# A nanobody interface on the methyltransferase RsmD

The surface that the nanobody covers on RsmD, the 16S rRNA (guanine(966)-N(2))-methyltransferase of a Bacillota bacterium, consists mostly of loops and adjoining strands. It mixes nonpolar side chains with exposed backbone and charged groups.

Target sequence: MRIITGTAKGHRLKSLKGQQTRPTADRVKEAVFNVLNPVIAGSHFLDLFAGTGNVGIEALSRGAEYAIFIDENPAACQVIKENLEKTRLLDRAEVYRQDARRAIEILSRRGKQFTLIFVDPPYRQGLVEPVLRLIDQNNLLVQAGWIIVESGANEQLPETVGRLSLFRRATYGDTRISYYQLGGVSPLANQRGEDRRMI

Starting nanobody (VHH, 120 residues): EVQLAESGGGLVEPGGSLRLSCAASGRGFRIIFMGWGRQAPGKQRELVATINSRGGTFYVDSVKGRFTISRDNAKNTVYLQMNSLKPEDTAVYYCNAVFSRNGRIVGQSWGQGTQVTVSS

Structure prediction before any mutation:
Amino acid sequence: MRIITGTAKGHRLKSLKGQQTRPTADRVKEAVFNVLNPVIAGSHFLDLFAGTGNVGIEALSRGAEYAIFIDENPAACQVIKENLEKTRLLDRAEVYRQDARRAIEILSRRGKQFTLIFVDPPYRQGLVEPVLRLIDQNNLLVQAGWIIVESGANEQLPETVGRLSLFRRATYGDTRISYYQLGGVSPLANQRGEDRRMI
Amino acid sequence: EVQLAESGGGLVEPGGSLRLSCAASGRGFRIIFMGWGRQAPGKQRELVATINSRGGTFYVDSVKGRFTISRDNAKNTVYLQMNSLKPEDTAVYYCNAVFSRNGRIVGQSWGQGTQVTVSS
């Protein structure tokens, strides 16, 4: 995997114990970031199943303000840190070894919100919908924000999850990218910590 | 706190044009995005267009080529030029801003909305 554009363009990222770079994966990443191009600069990015940091580091390279990387694998977290050092992006990043669902709850308690959240769990393990529901319930996504989901092309993903609505989908061979945004927001709902109306 | 003031809505015939504006006021915040959402009767609010602090724009497919978002950073004002309006563009249009302090998002705001009606 390599960084396709930005301040770290052309850097080859260290991979886990593996040996493969996949030309198709680079092409899928390029397609995703072409869609994200108008919203990536100045973004606050969450890479929730970060792996080697491929997607989150690309976001930083393209001008994301800040990125948080979550992976439960300690070897992956170490590789992410090495890749961030290599690309000189570590000062705009935090890396946490944590399960994704637990991380959502912790980030919420710390008052963190994101403009872009990337969700790439292991395919076909039924993880996408529960993770989307937790993101919604924990208010991690700002109103103008997007969630980008990578999944297998034959996985059935819901059109709505709580307040999240699918607004774009694209298939690239056996990979599907689904884009969600928040809908159904009250016009008067401003600021974090807003009070609910009593009956 | 960031407050948003919208203007420019109204009644227009199909094929006509309107220009919406939204001024943001407030101190001590950096505005990361400004944009427009809309809510048609009986539907959820949808994002229409955004512009980030570096001029990057996004449009939903249903308005591409017809709507143009722009931003005057000196005035903290966002504009939506709406051309070739169709009856399905009828909605309340809401201005949106996402803002940060010390490199962290601290909030977001929506305006009170401005009605756009496209009808013969």

All structures and changes in binding described here are computed predictions, and none has been measured. Numbering runs sequentially along each chain and follows no antibody scheme. Each variant is made from, and compared with, the best design so far, called the template.

Of the nanobody's three binding loops, CDR1 initially lies against target Glu65 and Thr115, CDR2 against target Pro38, Ala41, Trp146 and Phe167, and CDR3 against target His44, Gln113, Phe114, Val142 and Gln143.

## CDR2 and the flanks of CDR3

Phe58Gln, in CDR2, weakens predicted binding. The binder's phenylalanine rests against target Pro38, Trp146 and Phe167, whereas glutamine keeps only Trp146, and the nanobody shifts. A flexible, polar amide is probably a poor match for this cluster of nonpolar rings.

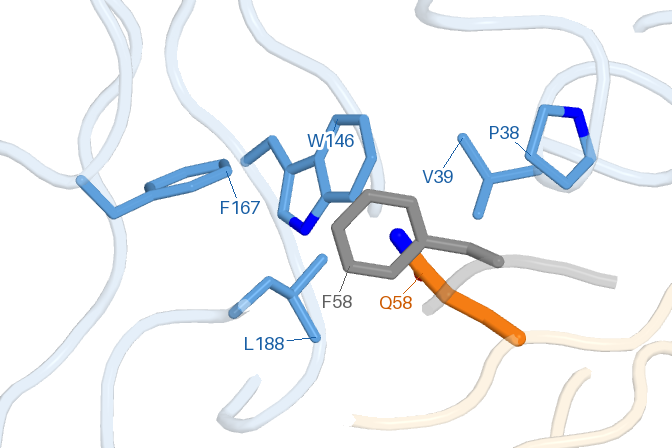
Phe58Gln beside target Pro38, Trp146 and Phe167, with the old side chain in gray, the new one in orange and target residues in blue. Each close-up shows one of several predicted models, with close polar atoms joined by dashes; the text counts only contacts that most of the models share.

With Asn52Thr and Thr57Pro, both in CDR2, the variant underperforms in silico. Binder Asn52 hydrogen-bonds to the backbone of target Pro38 and Ala41, and the shorter threonine trades these bonds for packing against target Val39. Binder residue 57 only grazes Pro38 in either form. The lost bonds are a plausible cause, although proline may also strain the binder's backbone.

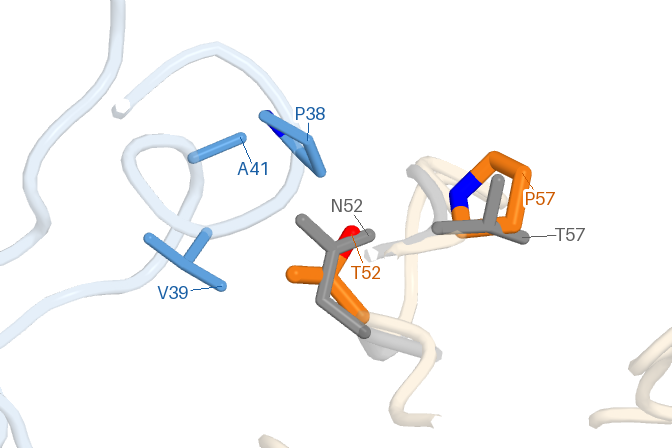
Asn52Thr and Thr57Pro with target Pro38, Val39 and Ala41.

Asn96Asp and Val98Met, at the base of CDR3, make the nanobody far less likely to bind, by the model. In the template, Val98 sits against target Val142, and Asn96 skims target Gln143 and Ala144. The variant cannot be placed reliably on the target. Crowding by the longer methionine or partial burial of the new charge could be responsible.

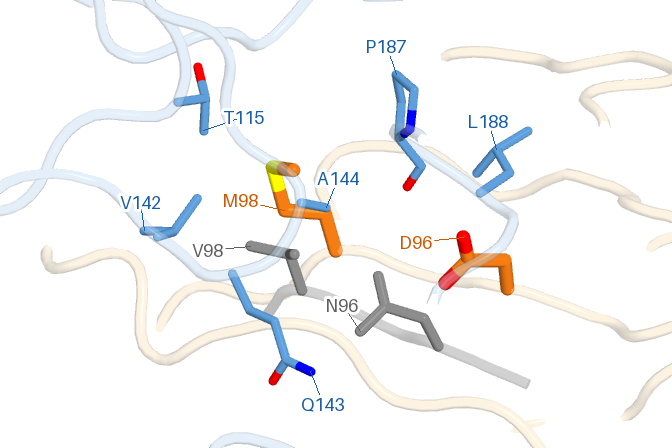
Asn96Asp and Val98Met near target Val142, Gln143 and Ala144.

The CDR2 pair Thr50Lys and Arg54Gln gives much weaker predicted binding. Binder Thr50 lies just within reach of target Val39, and binder Arg54 leans on target Ala41; after the substitutions, no dependable arrangement emerges. A long, charged lysine may be hard to accommodate beside a valine, but its effect cannot be separated from the loss of arginine.

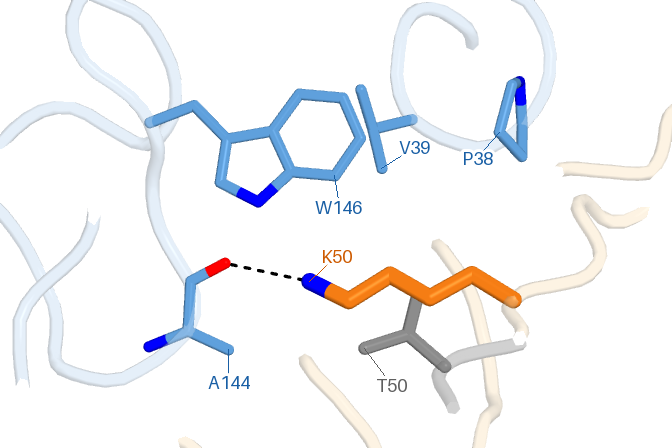
Thr50Lys with target Pro38, Val39, Ala144 and Trp146.

When Thr57Pro in CDR2 is paired with Gln108Asp in CDR3, the modelled interface deteriorates. The template's Gln108 lies against target Val142 and Gln143 and hydrogen-bonds to the latter's backbone, while its Thr57 is peripheral. The variant's position is too uncertain to assign contacts. Proline now appears in two unfavorable pairs, which makes it a suspect without isolating its effect.

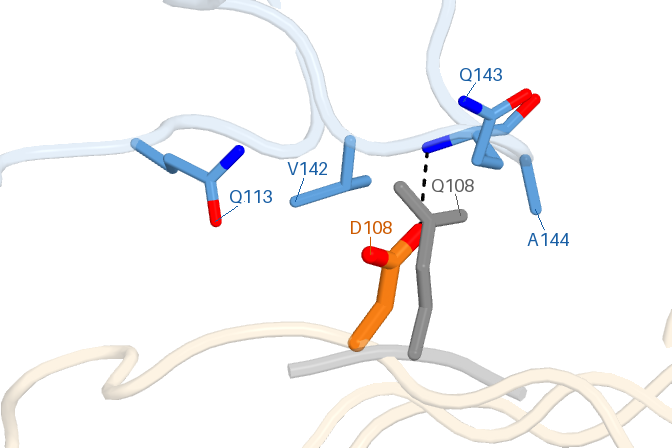
Gln108Asp near target Gln113, Val142, Gln143 and Ala144.

Val106Leu, in CDR3, underperforms the template in silico. Neither side chain keeps a lasting contact with the target, and binder Arg104 gains a hydrogen bond to the backbone of target Arg110. The contacts do not explain the decline.

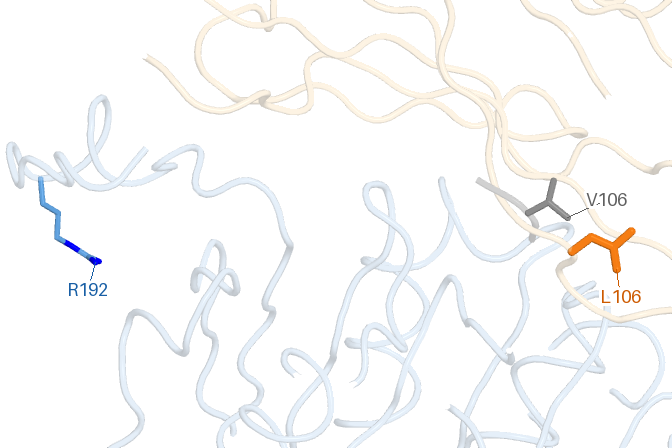
Val106Leu shown with target Arg192.

With Phe58Met in CDR2, predicted binding is weaker. The ring that meets target Pro38, Trp146 and Phe167 is removed, and the nanobody no longer has a well-defined placement. Since methionine is also nonpolar, hydrophobicity alone appears insufficient here, and shape or rigidity may matter. The starting design remains the template.

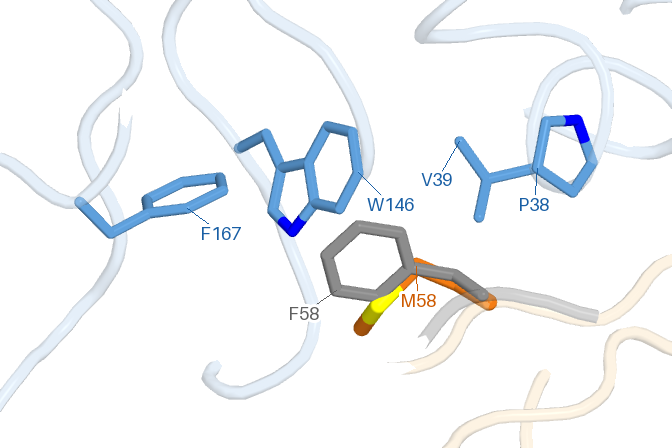
Phe58Met among target Pro38, Val39, Trp146 and Phe167.

## The CDR3 tip and neighboring loops

Gly103Phe, at the tip of CDR3, improves the modelled interface and is carried forward. Glycine merely brushes target His44, whereas phenylalanine lies against target Glu65 and Tyr66. The nanobody shifts, and its Ser100 gains a hydrogen bond to Glu65. The benefit probably combines this bond with new surface covered by the ring, for which a tyrosine is a natural partner.

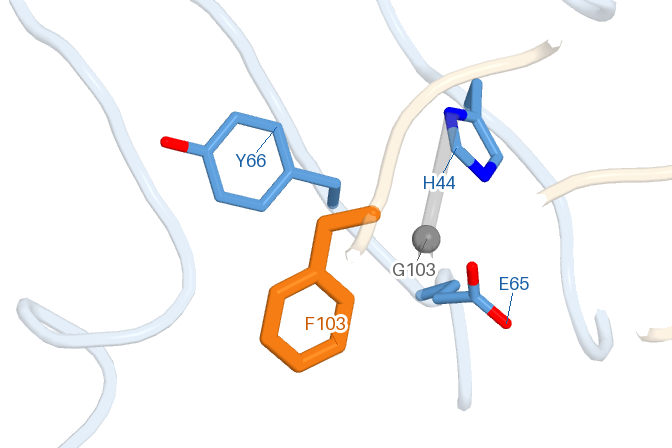
Gly103Phe with target His44, Glu65 and Tyr66.

Combining Asn52Gly in CDR2 with Phe103Ile in CDR3 leaves the nanobody less likely to bind, by the model. Glycine gives up the hydrogen bond to the backbone of target Pro38. Isoleucine meets target Glu65, Tyr66 and Arg92, and its backbone bonds to target His44. As the nanobody moves, its Arg104 engages target Tyr66 and forms a salt bridge with target Glu94, but its Ile105 leaves target His44, Gln113 and Phe114. The new contacts apparently fail to repay these losses.

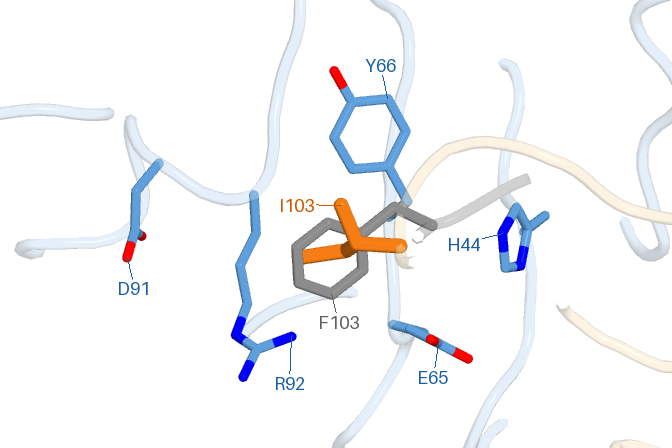
Phe103Ile beside target His44, Glu65, Tyr66 and Arg92.

Phe33Leu, in CDR1, strengthens predicted binding and enters the template. Phenylalanine at this stage contacts target Thr115 and Ala144, and leucine retains only Ala144. The contacts alone do not account for the gain, though a smaller nonpolar side chain may fit more easily against these loops.

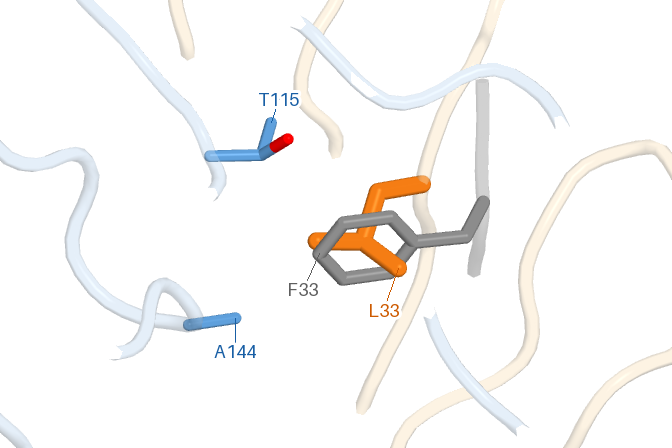
Phe33Leu with target Thr115 and Ala144.

## Around target Gln143, His44 and Ala41

The variant bearing Thr57Val in CDR2 and Gln108Asp in CDR3 outperforms the template in silico, and both substitutions are kept. Valine, like the similarly shaped threonine, scarcely reaches target Pro38. Aspartate preserves the packing against target Val142 and Gln143 and the bond to the Gln143 backbone. The unchanged contacts leave the gain unexplained. Aspartate is evidently acceptable here, which adds to the suspicion of the earlier proline, although the template has since changed.

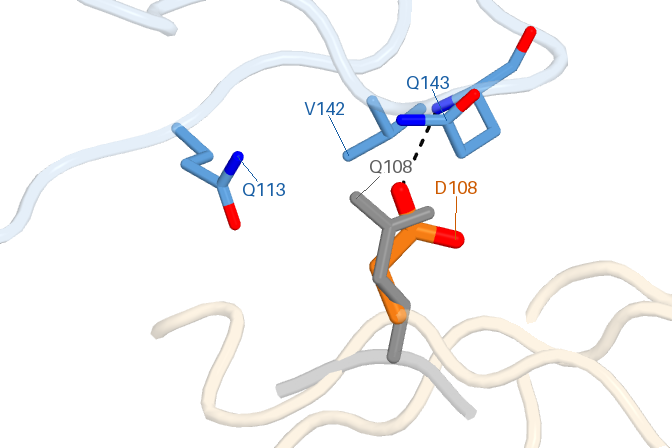
Gln108Asp beside target Gln113, Val142 and Gln143.

With Ile32Phe in CDR1, the modelled interface deteriorates sharply. The template's isoleucine rests against target His44, while the variant finds no trustworthy position on the target. A large, rigid ring probably exceeds the room available beside the histidine.

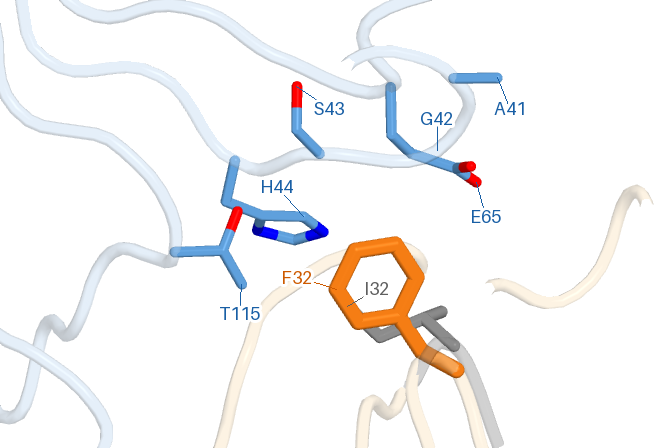
Ile32Phe near target Gly42, His44, Glu65 and Thr115.

Arg54Gly in CDR2 and Gly107Ala in CDR3 together make the nanobody more likely to bind, by the model, and both pass into the template. Glycine loses most of arginine's contact with target Ala41, but binder Asn52 now settles against that residue. Binder residue 107 has no persistent target contact in either form. Glycine may let CDR2 seat more closely, or alanine may stiffen CDR3; neither is tested alone.

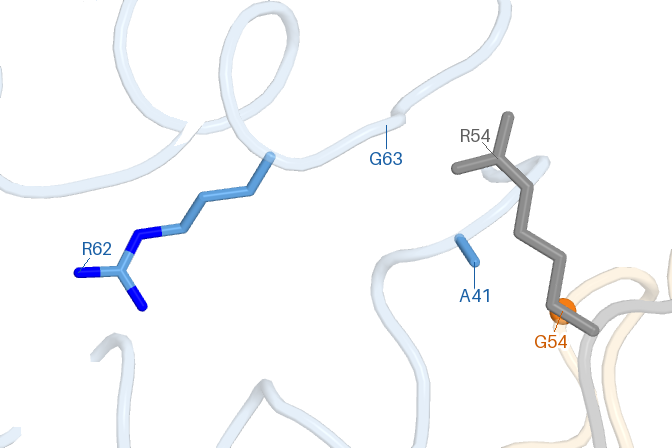
Arg54Gly with target Ala41, Arg62 and Gly63.

Asp108Trp, in CDR3, makes predicted binding far weaker. Tryptophan still lies against target Val142 and Gln143, reaches target Asp195 and hydrogen-bonds to target Gln113, but the bond to the Gln143 backbone disappears. The nanobody shifts, bringing its framework Gln44 against target Gly184. The bulky indole seems to displace an arrangement that both glutamine and aspartate support.

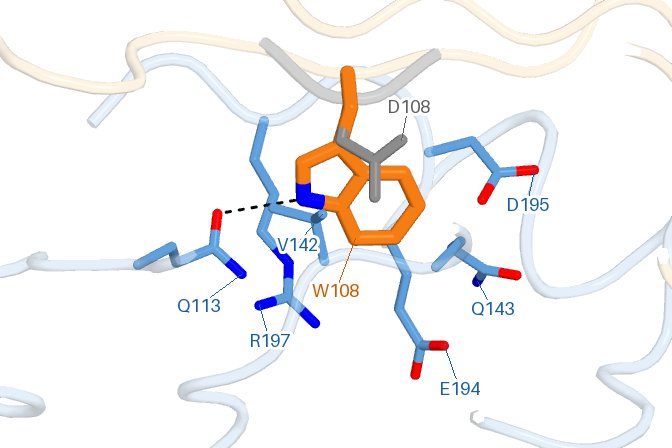
Asp108Trp near target Gln113, Val142, Gln143 and Asp195, with the previous binder superimposed on the new pose.

## The Trp146 patch and the His44 region of the target

Ser53Ala and Phe58Val, both in CDR2, leave predicted binding essentially unchanged, and the template is retained. Binder residue 53 stays at the fringe of target Ala41 and Gly42. Phenylalanine in this template contacts target Trp146 and Phe167, while valine contacts target Pro38 and Trp146. A compact, branched hydrophobe may serve where flexible glutamine and methionine do not, though the second substitution and the newer template cloud the comparison.

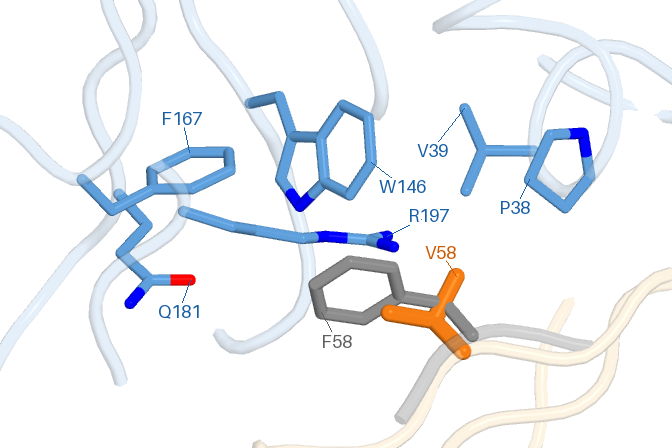
Phe58Val among target Pro38, Val39, Trp146 and Phe167.

Ile32Leu in CDR1 with Gly56Ser in CDR2 underperforms in silico. Leucine maintains the contact with target His44, serine makes fuller contact with target Pro38, and binder Arg45 gains a backbone-to-backbone hydrogen bond with target Gly184. However, binder Asn52 loses both its packing and its hydrogen bond to target Ala41. That loss is a likely cause, perhaps because serine alters the CDR2 turn.

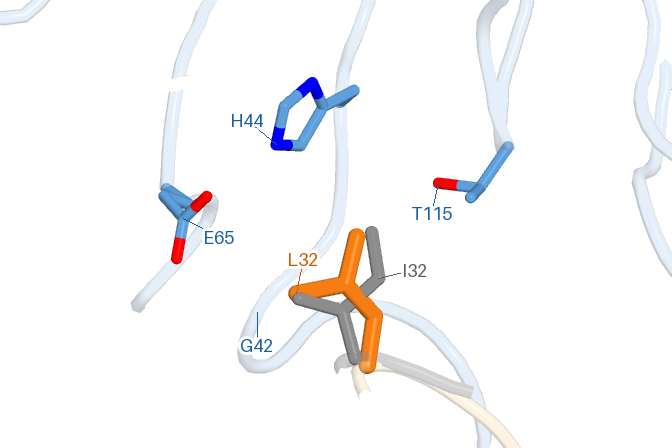
Ile32Leu with target Gly42, His44, Glu65 and Thr115.

Phe103His and Ile105Leu, both in CDR3, give weaker predicted binding. The smaller, more polar histidine keeps target Tyr66 but loses Glu65. Leucine, branched differently from isoleucine, keeps target His44, Gln113 and Phe114 but loses Val142. Each substitution thins the packing, and either could account for the result.

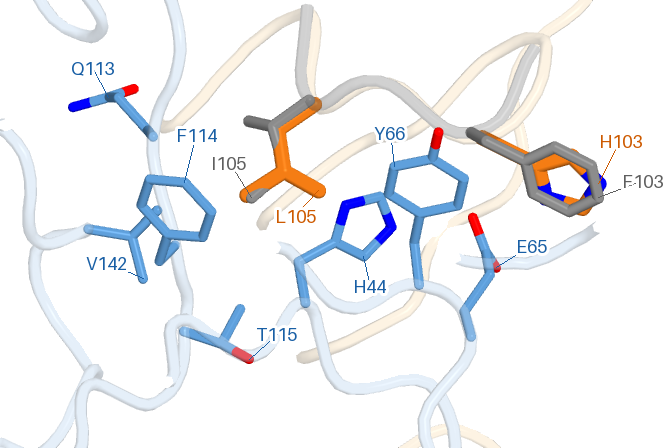
Phe103His and Ile105Leu with target His44, Glu65, Tyr66, Gln113, Phe114 and Val142.

## The whole interface

The best design carries Phe33Leu, Arg54Gly, Thr57Val, Gly103Phe, Gly107Ala and Gln108Asp. It far outperforms the starting nanobody in silico, and its predicted interface is well defined.

Final sequence: EVQLAESGGGLVEPGGSLRLSCAASGRGFRIILMGWGRQAPGKQRELVATINSGGGVFYVDSVKGRFTISRDNAKNTVYLQMNSLKPEDTAVYYCNAVFSRNFRIVADSWGQGTQVTVSS

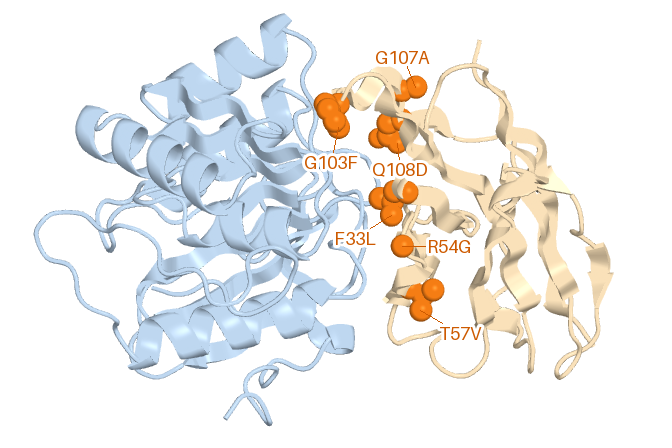
The final complex, with the target in pale blue, the binder in pale orange and side chains that differ from the start as orange spheres.

The predictions favor a CDR3 that packs broadly across the target: binder Phe103 on target Glu65 and Tyr66, binder Ile105 among target His44, Gln113, Phe114 and Val142, and binder Val98 on Val142. Binder position 108 suits a modest polar side chain, aspartate or glutamine, that bonds to the backbone of target Gln143. Binder Arg30 and Ser100 supply polar partners for target Glu65, although neither is varied.

In CDR1, the predictions prefer medium aliphatic side chains, with isoleucine at 32 and leucine at 33. In CDR2, they favor Asn52 bonded to the backbone of target Pro38 and Ala41, and a nonpolar residue of limited flexibility at 58, phenylalanine or possibly valine, against target Trp146. Of the retained substitutions, only Gly103Phe and Phe33Leu are supported individually; the others are supported as pairs.

The predictions argue against large aromatics at binder positions 32 and 108 and flexible side chains at 58. More tentatively, because the evidence comes from paired substitutions, they disfavor proline at 57, added charge at 50 or 96, and methionine at 98. Above all, they favor additions that leave the existing fit intact, since variants that gain contacts while loosening binder residues 52, 105 or 108 show weaker predicted binding.